# Nanobody mutations against a DUF6455 domain-containing protein from Pseudorhodobacter

Target sequence: MTNTAPCPTTTKLLSELTEKLGLPLPEMVGRGLIPAKVAAQMEQNCSACPNPAKCQSYLAAQSGKLDAPPHFCVNTRLLTFLSKTLPKAP

Starting nanobody, numbered sequentially like the target: EVQLQESGGGLVQAGGSLRLSCAASGSISSNDLLGWYRQAPGKQREVVAVIFFGDFTLYVDSVKGRFTISRDNAKNTVYLQMNSLKPEDTAVYYCNVGSTTNPGEEEWGKGTLVTVSS

Predicted structure:
Amino acid sequence: MTNTAPCPTTTKLLSELTEKLGLPLPEMVGRGLIPAKVAAQMEQNCSACPNPAKCQSYLAAQSGKLDAPPHFCVNTRLLTFLSKTLPKAP
Amino acid sequence: EVQLQESGGGLVQAGGSLRLSCAASGSISSNDLLGWYRQAPGKQREVVAVIFFGDFTLYVDSVKGRFTISRDNAKNTVYLQMNSLKPEDTAVYYCNVGSTTNPGEEEWGKGTLVTVSS
């Protein structure tokens, strides 16, 4: 899918969410902080998400960083744990 | 439906060790998020340690280097080895098994009390 608002790619939504949480997944995988399969599972979870438009609207309303993932996110348990155990990017 | 039962809690002196066990009534080999959580009096339940996807482990900073989570799929059991215990580790410890793909698919144990005396 292209970058149109009605059908944004779930990879872009996950990237924006994790950047706002201070958990840039590609950098963390590249530095060995998390296994690549953990990042891949999050991408797969997002691709099967029943409501990516809700995520898009949520992120558009956020100004700056997040201290926690939204409770409706399919990755909420994974992201919550990572945000509490791994160093966050400035 | 899997049922979880923790054991191994009790009263221990600061600096001591305990090993918690979480026995499952059925197979947990399909659960890709296994963890130990704790709740101290008057506080919210917090994550202590998890195993992702079988072998990847993460720990909250306050227990790193002192606690070790492990699993034995043949025994359907999750363990938490707790060394160098401190009074601030006093809490009810809960086992949790769950899924990274379906956040509502989880089971909690009943909890086991760990008391660390100074």
């Amino acid at each position: 899918m292209t970058n149109t608002a009605p059908c944004p790619t779930t990879t872009k939504l996950l990237s924006e969410l994790t950047e706002k949480l201070g958990l840039p997944l590609p950098e963390m995988v590249g530095r060995g902080l998390i296994p690549a399969k953990v990042a891949a599972q999050m991408e797969q979870n997002c691709s099967a998400c029943p409501n990516p438009a809700k995520c898009q609207s949520y992120l558009a309303a956020q100004s700056g960083k997040l201290d926690a993932p939204p409770h409706f996110c399919v990755n909420t348990r994974l992201l919550t744990f990572l945000s509490k155990t791994l160093p966050k990017a400035p | 439906e899997v049922q979880l039962q923790e054991s191994g809690g009790g009263l221990v002196q600061a600096g001591g060790s305990l090993r918690l066990s979480c026995a499952a009534s059925g197979s947990i080999s399909s659960n890709d998020l296994l963890g130990w959580y704790r709740q101290a009096p008057g506080k919210q339940r917090e994550v202590v340690a998890v195993i992702f996807f079988g072998d990847f482990t993460l720990y909250v900073d306050s227990v790193k280097g002192r606690f070790t989570i492990s699993r034995d799929n043949a025994k359907n059991t999750v363990y938490l080895q707790m060394n160098s215990l401190k009074p601030e580790d006093t809490a009810v410890y809960y086992c949790n098994v769950g899924s990274t793909t379906n956040p509502g698919e989880e089971e909690w144990g009943k909890g086991t009390l760990v008391t660390v005396s100074s």

All structures and binding outcomes described here were computed, not measured.

## CDR2 and CDR3 at the target helices

Mutant 1 changed phenylalanine 52 to asparagine and threonine 101 to leucine, and was a poorer predicted binder than the starting parent sequence. In CDR2, Phe52 had rested against target Val38, Leu78, Phe81 and Leu82, while Thr101 in CDR3 only grazed target Gln41 and Asn45. The mutant could not be placed reliably, plausibly because a polar amide suited the hydrophobic patch poorly.

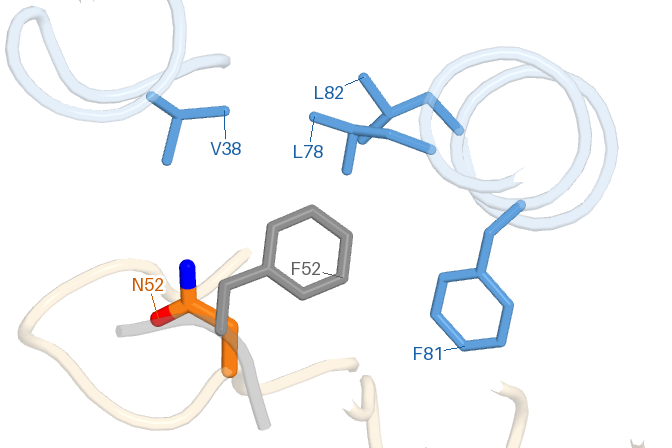
Phenylalanine 52 to asparagine (old side chain gray, new orange) beside target Val38, Leu78, Phe81 and Leu82 (blue). These views use one predicted model apiece and draw its polar contacts as dashes; a bond that most other predictions lack is treated as absent in the text.

Mutant 2, with threonine 101 to arginine and proline 103 to serine in CDR3, left the modelled interaction essentially unchanged. Arg101 remained peripheral. Ser103 traded proline's packing on target Val74 for contact with target Thr76 and a hydrogen bond to the target Cys73 backbone, while nanobody Phe52 lost touch with target Phe81.

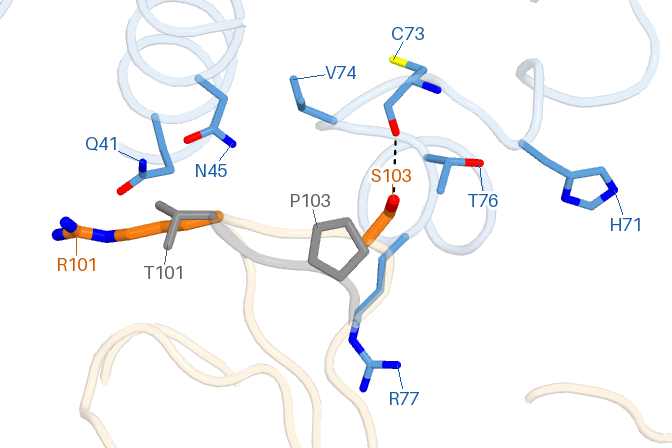
Threonine 101 to arginine and proline 103 to serine near target Gln41, Asn45, Cys73, Val74 and Thr76.

Mutant 3 combined asparagine 96 to glutamate with threonine 101 to leucine and was about as likely to bind, by the model. The hydrogen bond from CDR3 position 96 to target Arg77 became a salt bridge, and Leu101 settled against target Asn45. Tolerance of Leu101 here pointed to Asn52 as the likelier liability in mutant 1.

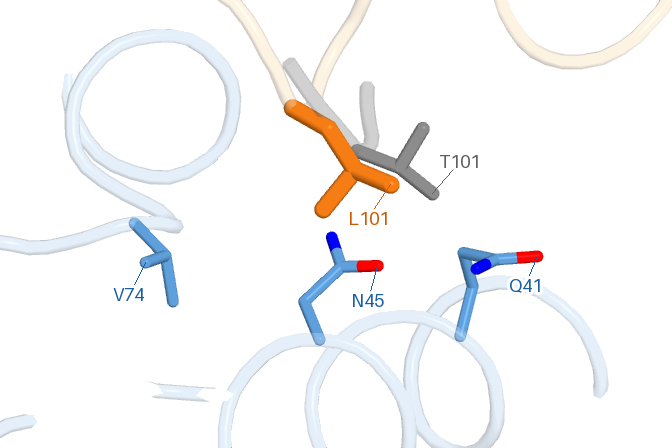
Threonine 101 to leucine near target Gln41, Asn45 and Val74.

In mutant 4, phenylalanine 56 to proline and leucine 58 to arginine weakened the modelled interaction. Both CDR2 residues had made nonpolar contacts, Phe56 with target Ile34 and Pro35, and Leu58 with target Phe81 and Leu86. No dependable pose emerged. Proline may have distorted the loop, besides removing an aromatic ring.

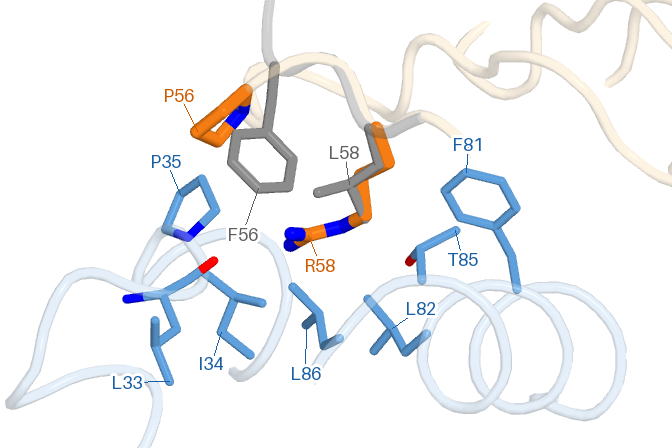
Phenylalanine 56 to proline and leucine 58 to arginine, laid onto the parent's pose, near target Ile34, Pro35, Phe81 and Leu86.

Mutant 5 carried leucine 58 to arginine, tyrosine 59 to threonine and serine 99 to histidine, and was a comparable predicted binder. Arg58 kept target Leu86 but not Phe81, and position 59 still only brushed target Thr85. In CDR3, His99 gained a backbone hydrogen bond to target Arg77; Asn102 bonded to the target backbone at His71 and Cys73, while Thr100 lost its bond to target Asn45. Arginine could thus be accommodated at 58, casting suspicion on Pro56 in mutant 4.

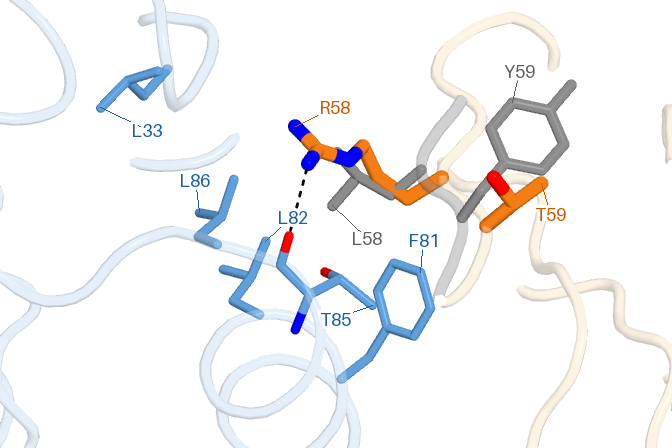
Leucine 58 to arginine and tyrosine 59 to threonine near target Phe81, Thr85 and Leu86.

Mutant 6 introduced phenylalanine 52 to isoleucine and leucine 58 to isoleucine, and the modelled interaction held steady. Ile52 retained only target Leu78 from the patch that phenylalanine had covered, and Ile58 lay against target Phe81 and Thr85. A smaller hydrophobic side chain apparently sufficed at 52.

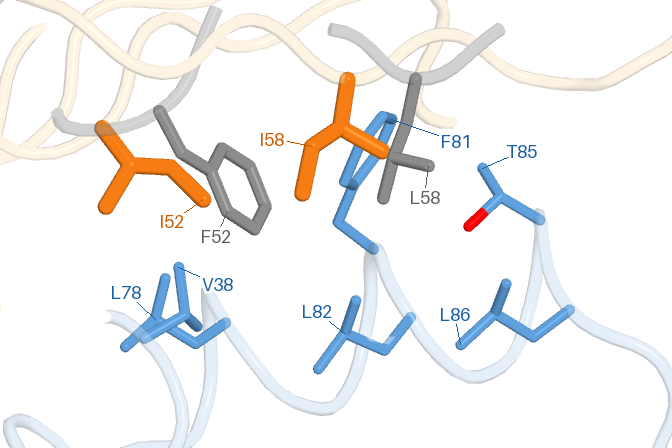
Isoleucine replacing phenylalanine 52 and leucine 58 near target Val38, Leu78, Phe81 and Thr85.

With proline 103 to valine and glutamate 106 to glycine, mutant 7 was no more or less likely to bind, by the model. Valine preserved the contact with target Val74. Glycine gave up the CDR3 salt bridge to target Arg77, suggesting that this charge pair was dispensable here.

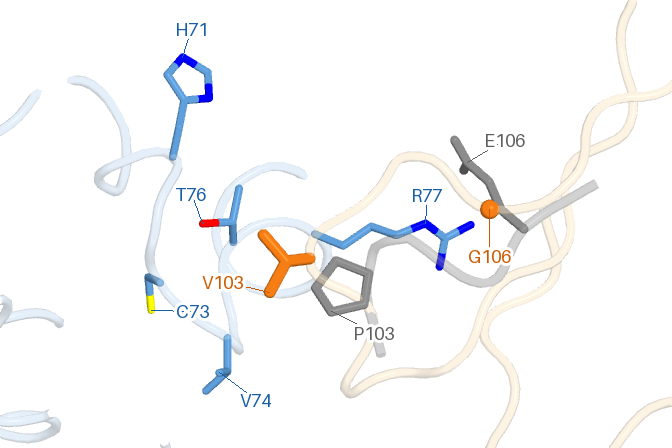
Proline 103 to valine and glutamate 106 to glycine near target Val74 and Arg77.

Mutant 8 paired phenylalanine 52 to asparagine with phenylalanine 53 to tyrosine and proved a poorer predicted binder. Phe53 in CDR2 had lain across target Lys37, Val38 and Gln41. As before with Asn52, the pose was uncertain, consistent with a need for nonpolar character there, although tyrosine's added hydroxyl could also have contributed.

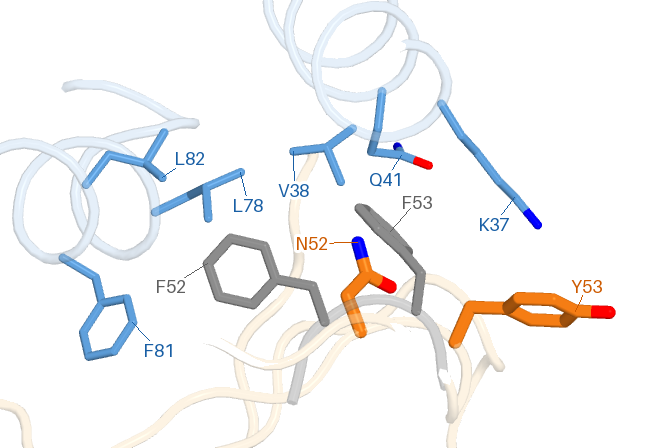
Phenylalanine 52 to asparagine and phenylalanine 53 to tyrosine near target Lys37, Val38, Gln41 and Leu78.

Mutant 9 joined phenylalanine 52 to isoleucine with threonine 101 to asparagine and was a better predicted binder. Ile52 again contacted only target Leu78, and Asn101, like threonine, skimmed target Gln41 and Asn45. These contacts did not explain the gain, and neither mutation was tested alone. Both were carried forward in the new parent sequence.

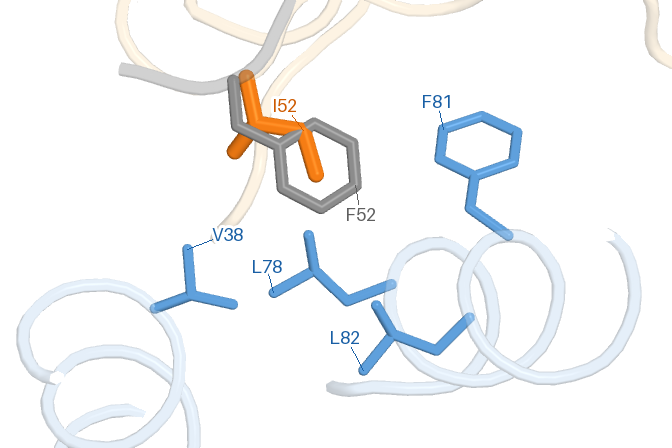
Phenylalanine 52 to isoleucine beside target Val38, Leu78, Phe81 and Leu82.

## The CDR2 flank and the CDR3 loop

In mutant 10, phenylalanine 56 to tyrosine and proline 103 to arginine made little difference to the modelled interaction. Tyr56 kept target Pro35 but not Ile34, and Arg103 reached target Pro50 as well as Val74. New CDR3 backbone hydrogen bonds to target Arg77 and Val74 may have offset the loss of the salt bridge between nanobody Asp55 and target Lys37.

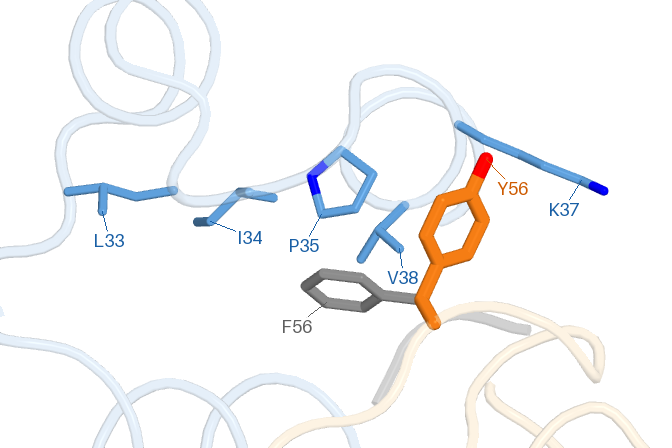
Phenylalanine 56 to tyrosine near target Ile34, Pro35 and Lys37.

Mutant 11, bearing leucine 58 to tryptophan and tyrosine 59 to alanine, was less likely to bind, by the model. Leu58 in this parent touched target Thr85 and Leu86; tryptophan added Pro35 and Leu82, while position 59 stayed marginal. However, nanobody Asp55 lost its salt bridge, and Phe56 exchanged target Ile34 for Lys37. The bulky indole may have displaced its CDR2 neighbors.

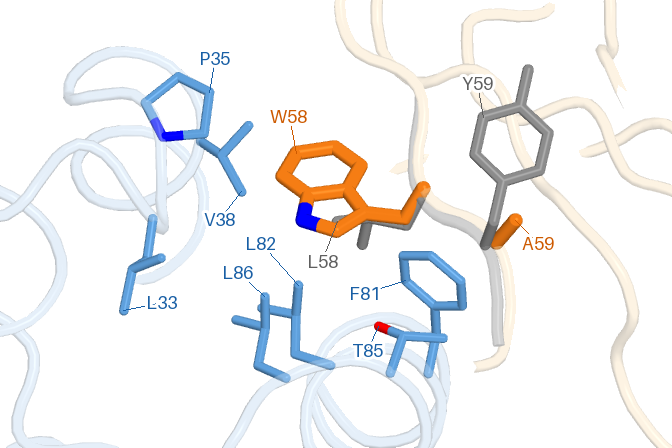
Leucine 58 to tryptophan and tyrosine 59 to alanine near target Pro35, Leu82, Thr85 and Leu86.

Mutant 12 changed tyrosine 59 to asparagine and proline 103 to glutamate, and was a similar predicted binder. Asn59 remained at the fringe of target Thr85, and Glu103 had no persistent partner. Nanobody Asn102 took over the contact with target Val74 and hydrogen-bonded to the target Cys73 backbone, perhaps compensating.

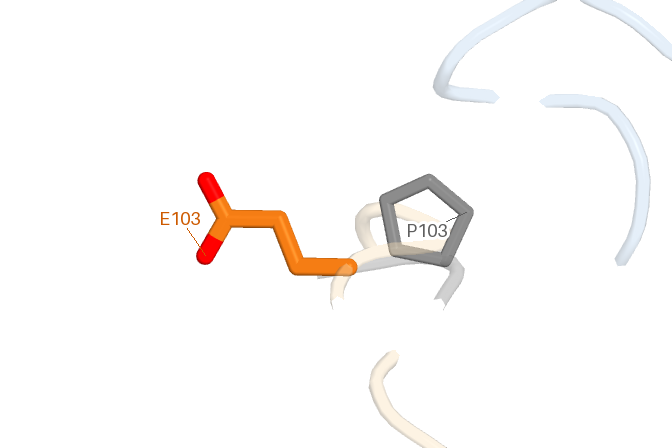
Proline 103 to glutamate, with the parent laid onto the new pose and no target residue close enough to draw.

Mutant 13, with phenylalanine 53 to glutamine and glutamate 106 to aspartate, gave a weaker modelled interaction. Asp106 preserved both packing and the salt bridge with target Arg77. Gln53 hydrogen-bonded to target Gln41 but surrendered the ring's packing on Lys37, Val38 and Gln41, and nanobody Phe56 lost target Ile34. The missing nonpolar surface was the more probable cause.

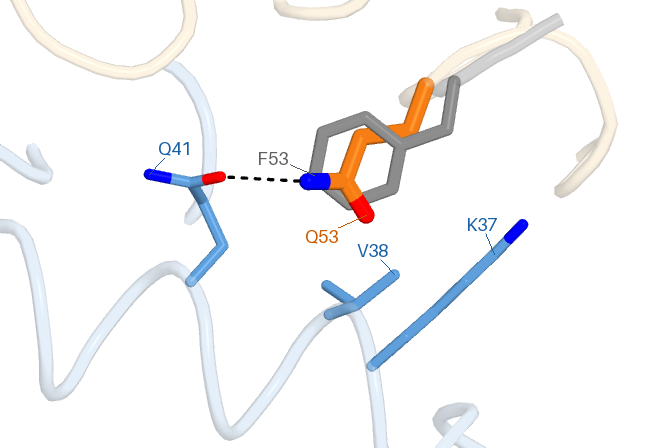
Phenylalanine 53 to glutamine beside target Lys37, Val38 and Gln41.

Glycine 98 to isoleucine and serine 99 to arginine made mutant 14 a poorer predicted binder. Both CDR3 positions had been in faint contact with target Arg77. Ile98 now pressed against it, whereas Arg99 found no stable partner. Lost glycine flexibility or repulsion between the arginines could have been responsible.

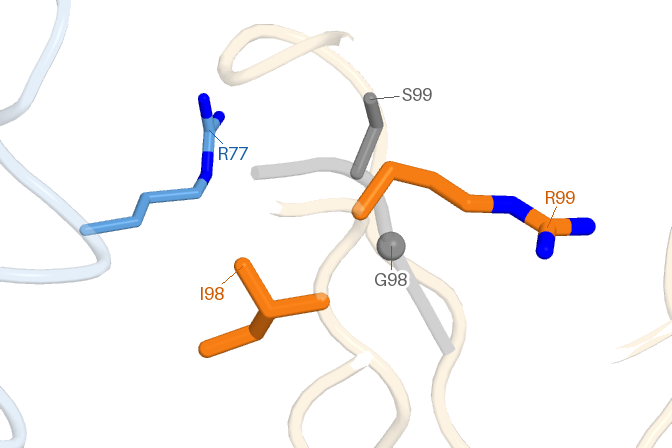
Glycine 98 to isoleucine and serine 99 to arginine near target Arg77.

Mutant 15 combined valine 50 to asparagine, phenylalanine 53 to tyrosine and leucine 58 to isoleucine, and was far less likely to bind, by the model. No reliable complex was obtained. Val50 in CDR2 had contacted target Phe81, where a polar amide would be expected to fit poorly. Ile58 had been tolerated earlier, but Tyr53 had also featured in mutant 8 and remained suspect.

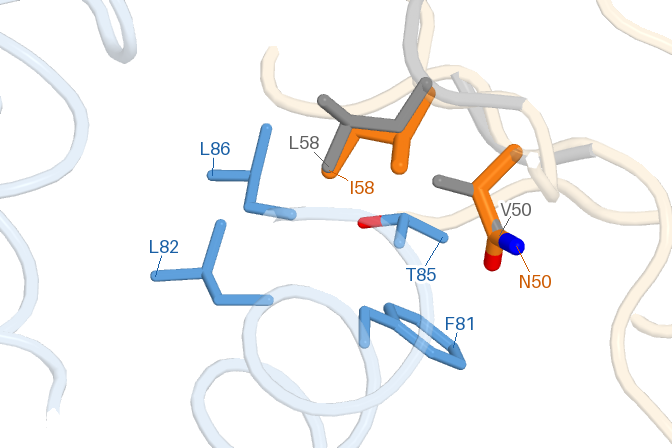
Valine 50 to asparagine and leucine 58 to isoleucine, laid onto the parent's pose, near target Phe81, Thr85 and Leu86.

## Around target Lys37, Val74 and Arg77

In mutant 16, aspartate 55 to glutamate and glutamate 105 to aspartate strengthened the modelled interaction. The longer Glu55 in CDR2 kept the salt bridge to target Lys37, and CDR3 position 105 still only grazed target Arg77. Nanobody Ile52, Phe56 and Val60 gained packing on target Val38, Lys37 and Lys84, respectively, while contacts with target Ile34 and Leu86 lapsed. A subtle reseating may have helped, though neither mutation could be credited alone. This mutant became the parent sequence.

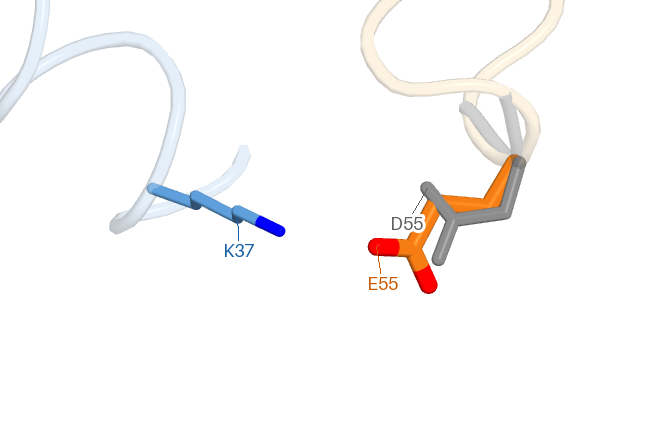
Aspartate 55 to glutamate beside target Lys37.

Mutant 17 carried glycine 98 to glutamate and proline 103 to valine, and was a much poorer predicted binder. Pro103 in this parent had contacted target Val74, Thr76 and Arg77, but the mutant's placement was uncertain. Val103 had been tolerated in an earlier background, and both mutants lacking Gly98 fared worse, suggesting that CDR3 needed glycine's small size or flexibility.

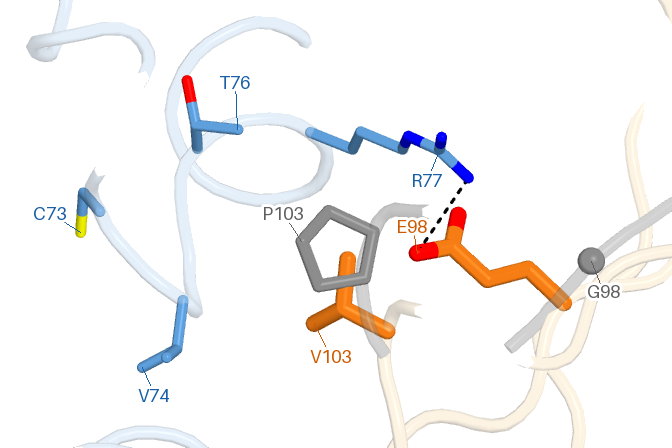
Glycine 98 to glutamate and proline 103 to valine near target Val74, Thr76 and Arg77.

Mutant 18 introduced isoleucine 52 to leucine, proline 103 to tyrosine and aspartate 105 to tyrosine, with no appreciable change in the modelled interaction. Leu52 kept target Val38 but lost Leu78. Tyr103 spread over target Pro50, Phe72 and Val74 and hydrogen-bonded to the Phe72 backbone, while Tyr105 stayed peripheral. Broader contact at this edge brought no net benefit.

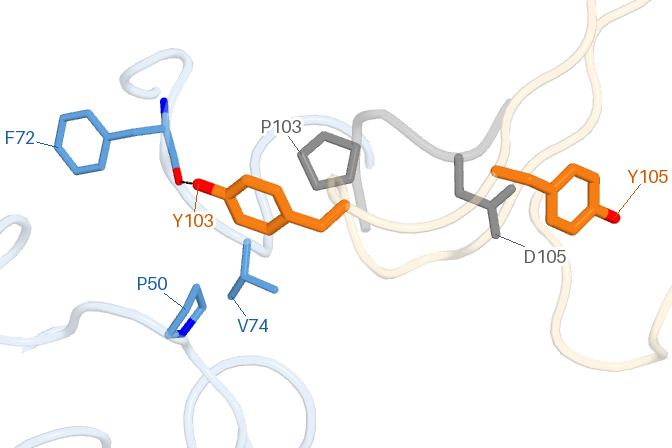
Proline 103 to tyrosine and aspartate 105 to tyrosine, with the parent laid onto the new pose, near target Pro50, Phe72 and Val74.

Mutant 19 changed leucine 34 to aspartate, glutamate 55 to aspartate and leucine 58 to alanine, and was a much better predicted binder. Position 34 in CDR1 had no lasting target contact before or after. The restored Asp55 kept the salt bridge to target Lys37, and Ala58, like leucine, touched target Thr85. Nanobody Leu33 and Ser99 gained backbone hydrogen bonds to target Arg77, and Thr100 met target Gln41, although packing on target Lys37, Thr76 and Lys84 was reduced. The benefit may have come indirectly through loop positioning, and could not be assigned to one mutation. All three were retained.

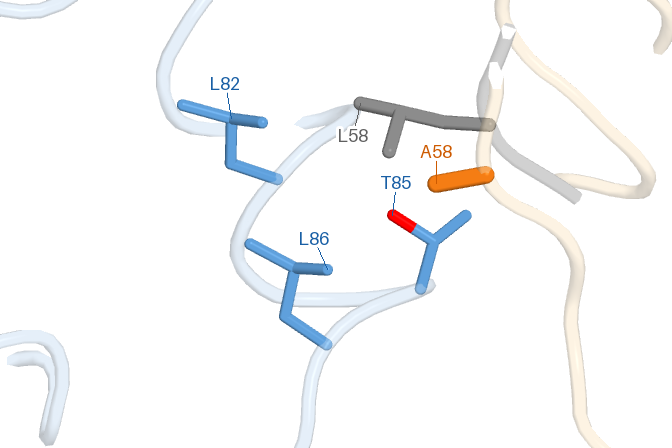
Leucine 58 to alanine near target Leu82, Thr85 and Leu86.

## The interface as a whole

Mutant 19 was the best design overall, a far better predicted binder than the starting nanobody, with a confidently modelled interface. It differed from the start by leucine 34 to aspartate, phenylalanine 52 to isoleucine, leucine 58 to alanine, threonine 101 to asparagine and glutamate 105 to aspartate.

Its sequence: EVQLQESGGGLVQAGGSLRLSCAASGSISSNDLDGWYRQAPGKQREVVAVIIFGDFTAYVDSVKGRFTISRDNAKNTVYLQMNSLKPEDTAVYYCNVGSTNNPGDEEWGKGTLVTVSS

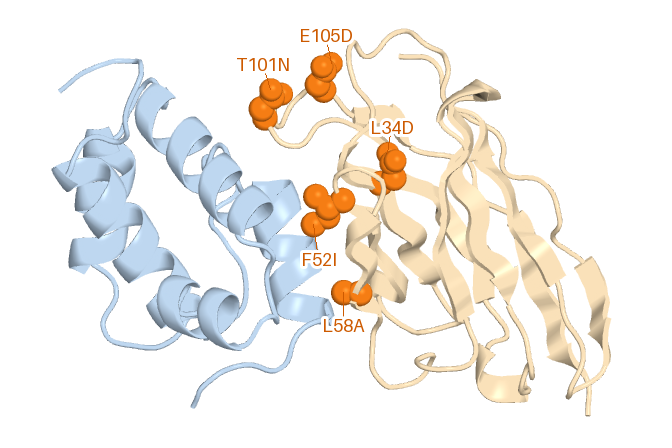
The whole complex, with the target pale blue, the nanobody pale orange and side chains differing from the start as orange spheres.

The predictions favored nonpolar coverage of the target's helical face. Nanobody Leu33, Tyr37, Val47 and Val50 surrounded target Phe81, and Ile52 met target Val38 and Leu78. Position 52 accepted phenylalanine, isoleucine or leucine. Phenylalanine was preferred at 53, over target Lys37, Val38 and Gln41, and an aromatic ring at 56, against target Pro35. Alanine sufficed at 58.

Among polar contacts, the best design paired an acidic residue at 55 with target Lys37 and engaged target Arg77 through Asn96, Glu106 and the backbones of Leu33 and Ser99, although each salt bridge was lost in a mutant that held level. Nanobody Thr100 hydrogen-bonded to target Asn45 through the backbone. Nanobody positions 59, 101, 103 and 105 accepted varied side chains.

Judging from combined mutations, the predictions disfavored asparagine at 50 or 52, glutamine or tyrosine at 53, proline at 56, tryptophan at 58, arginine at 99 and replacement of Gly98.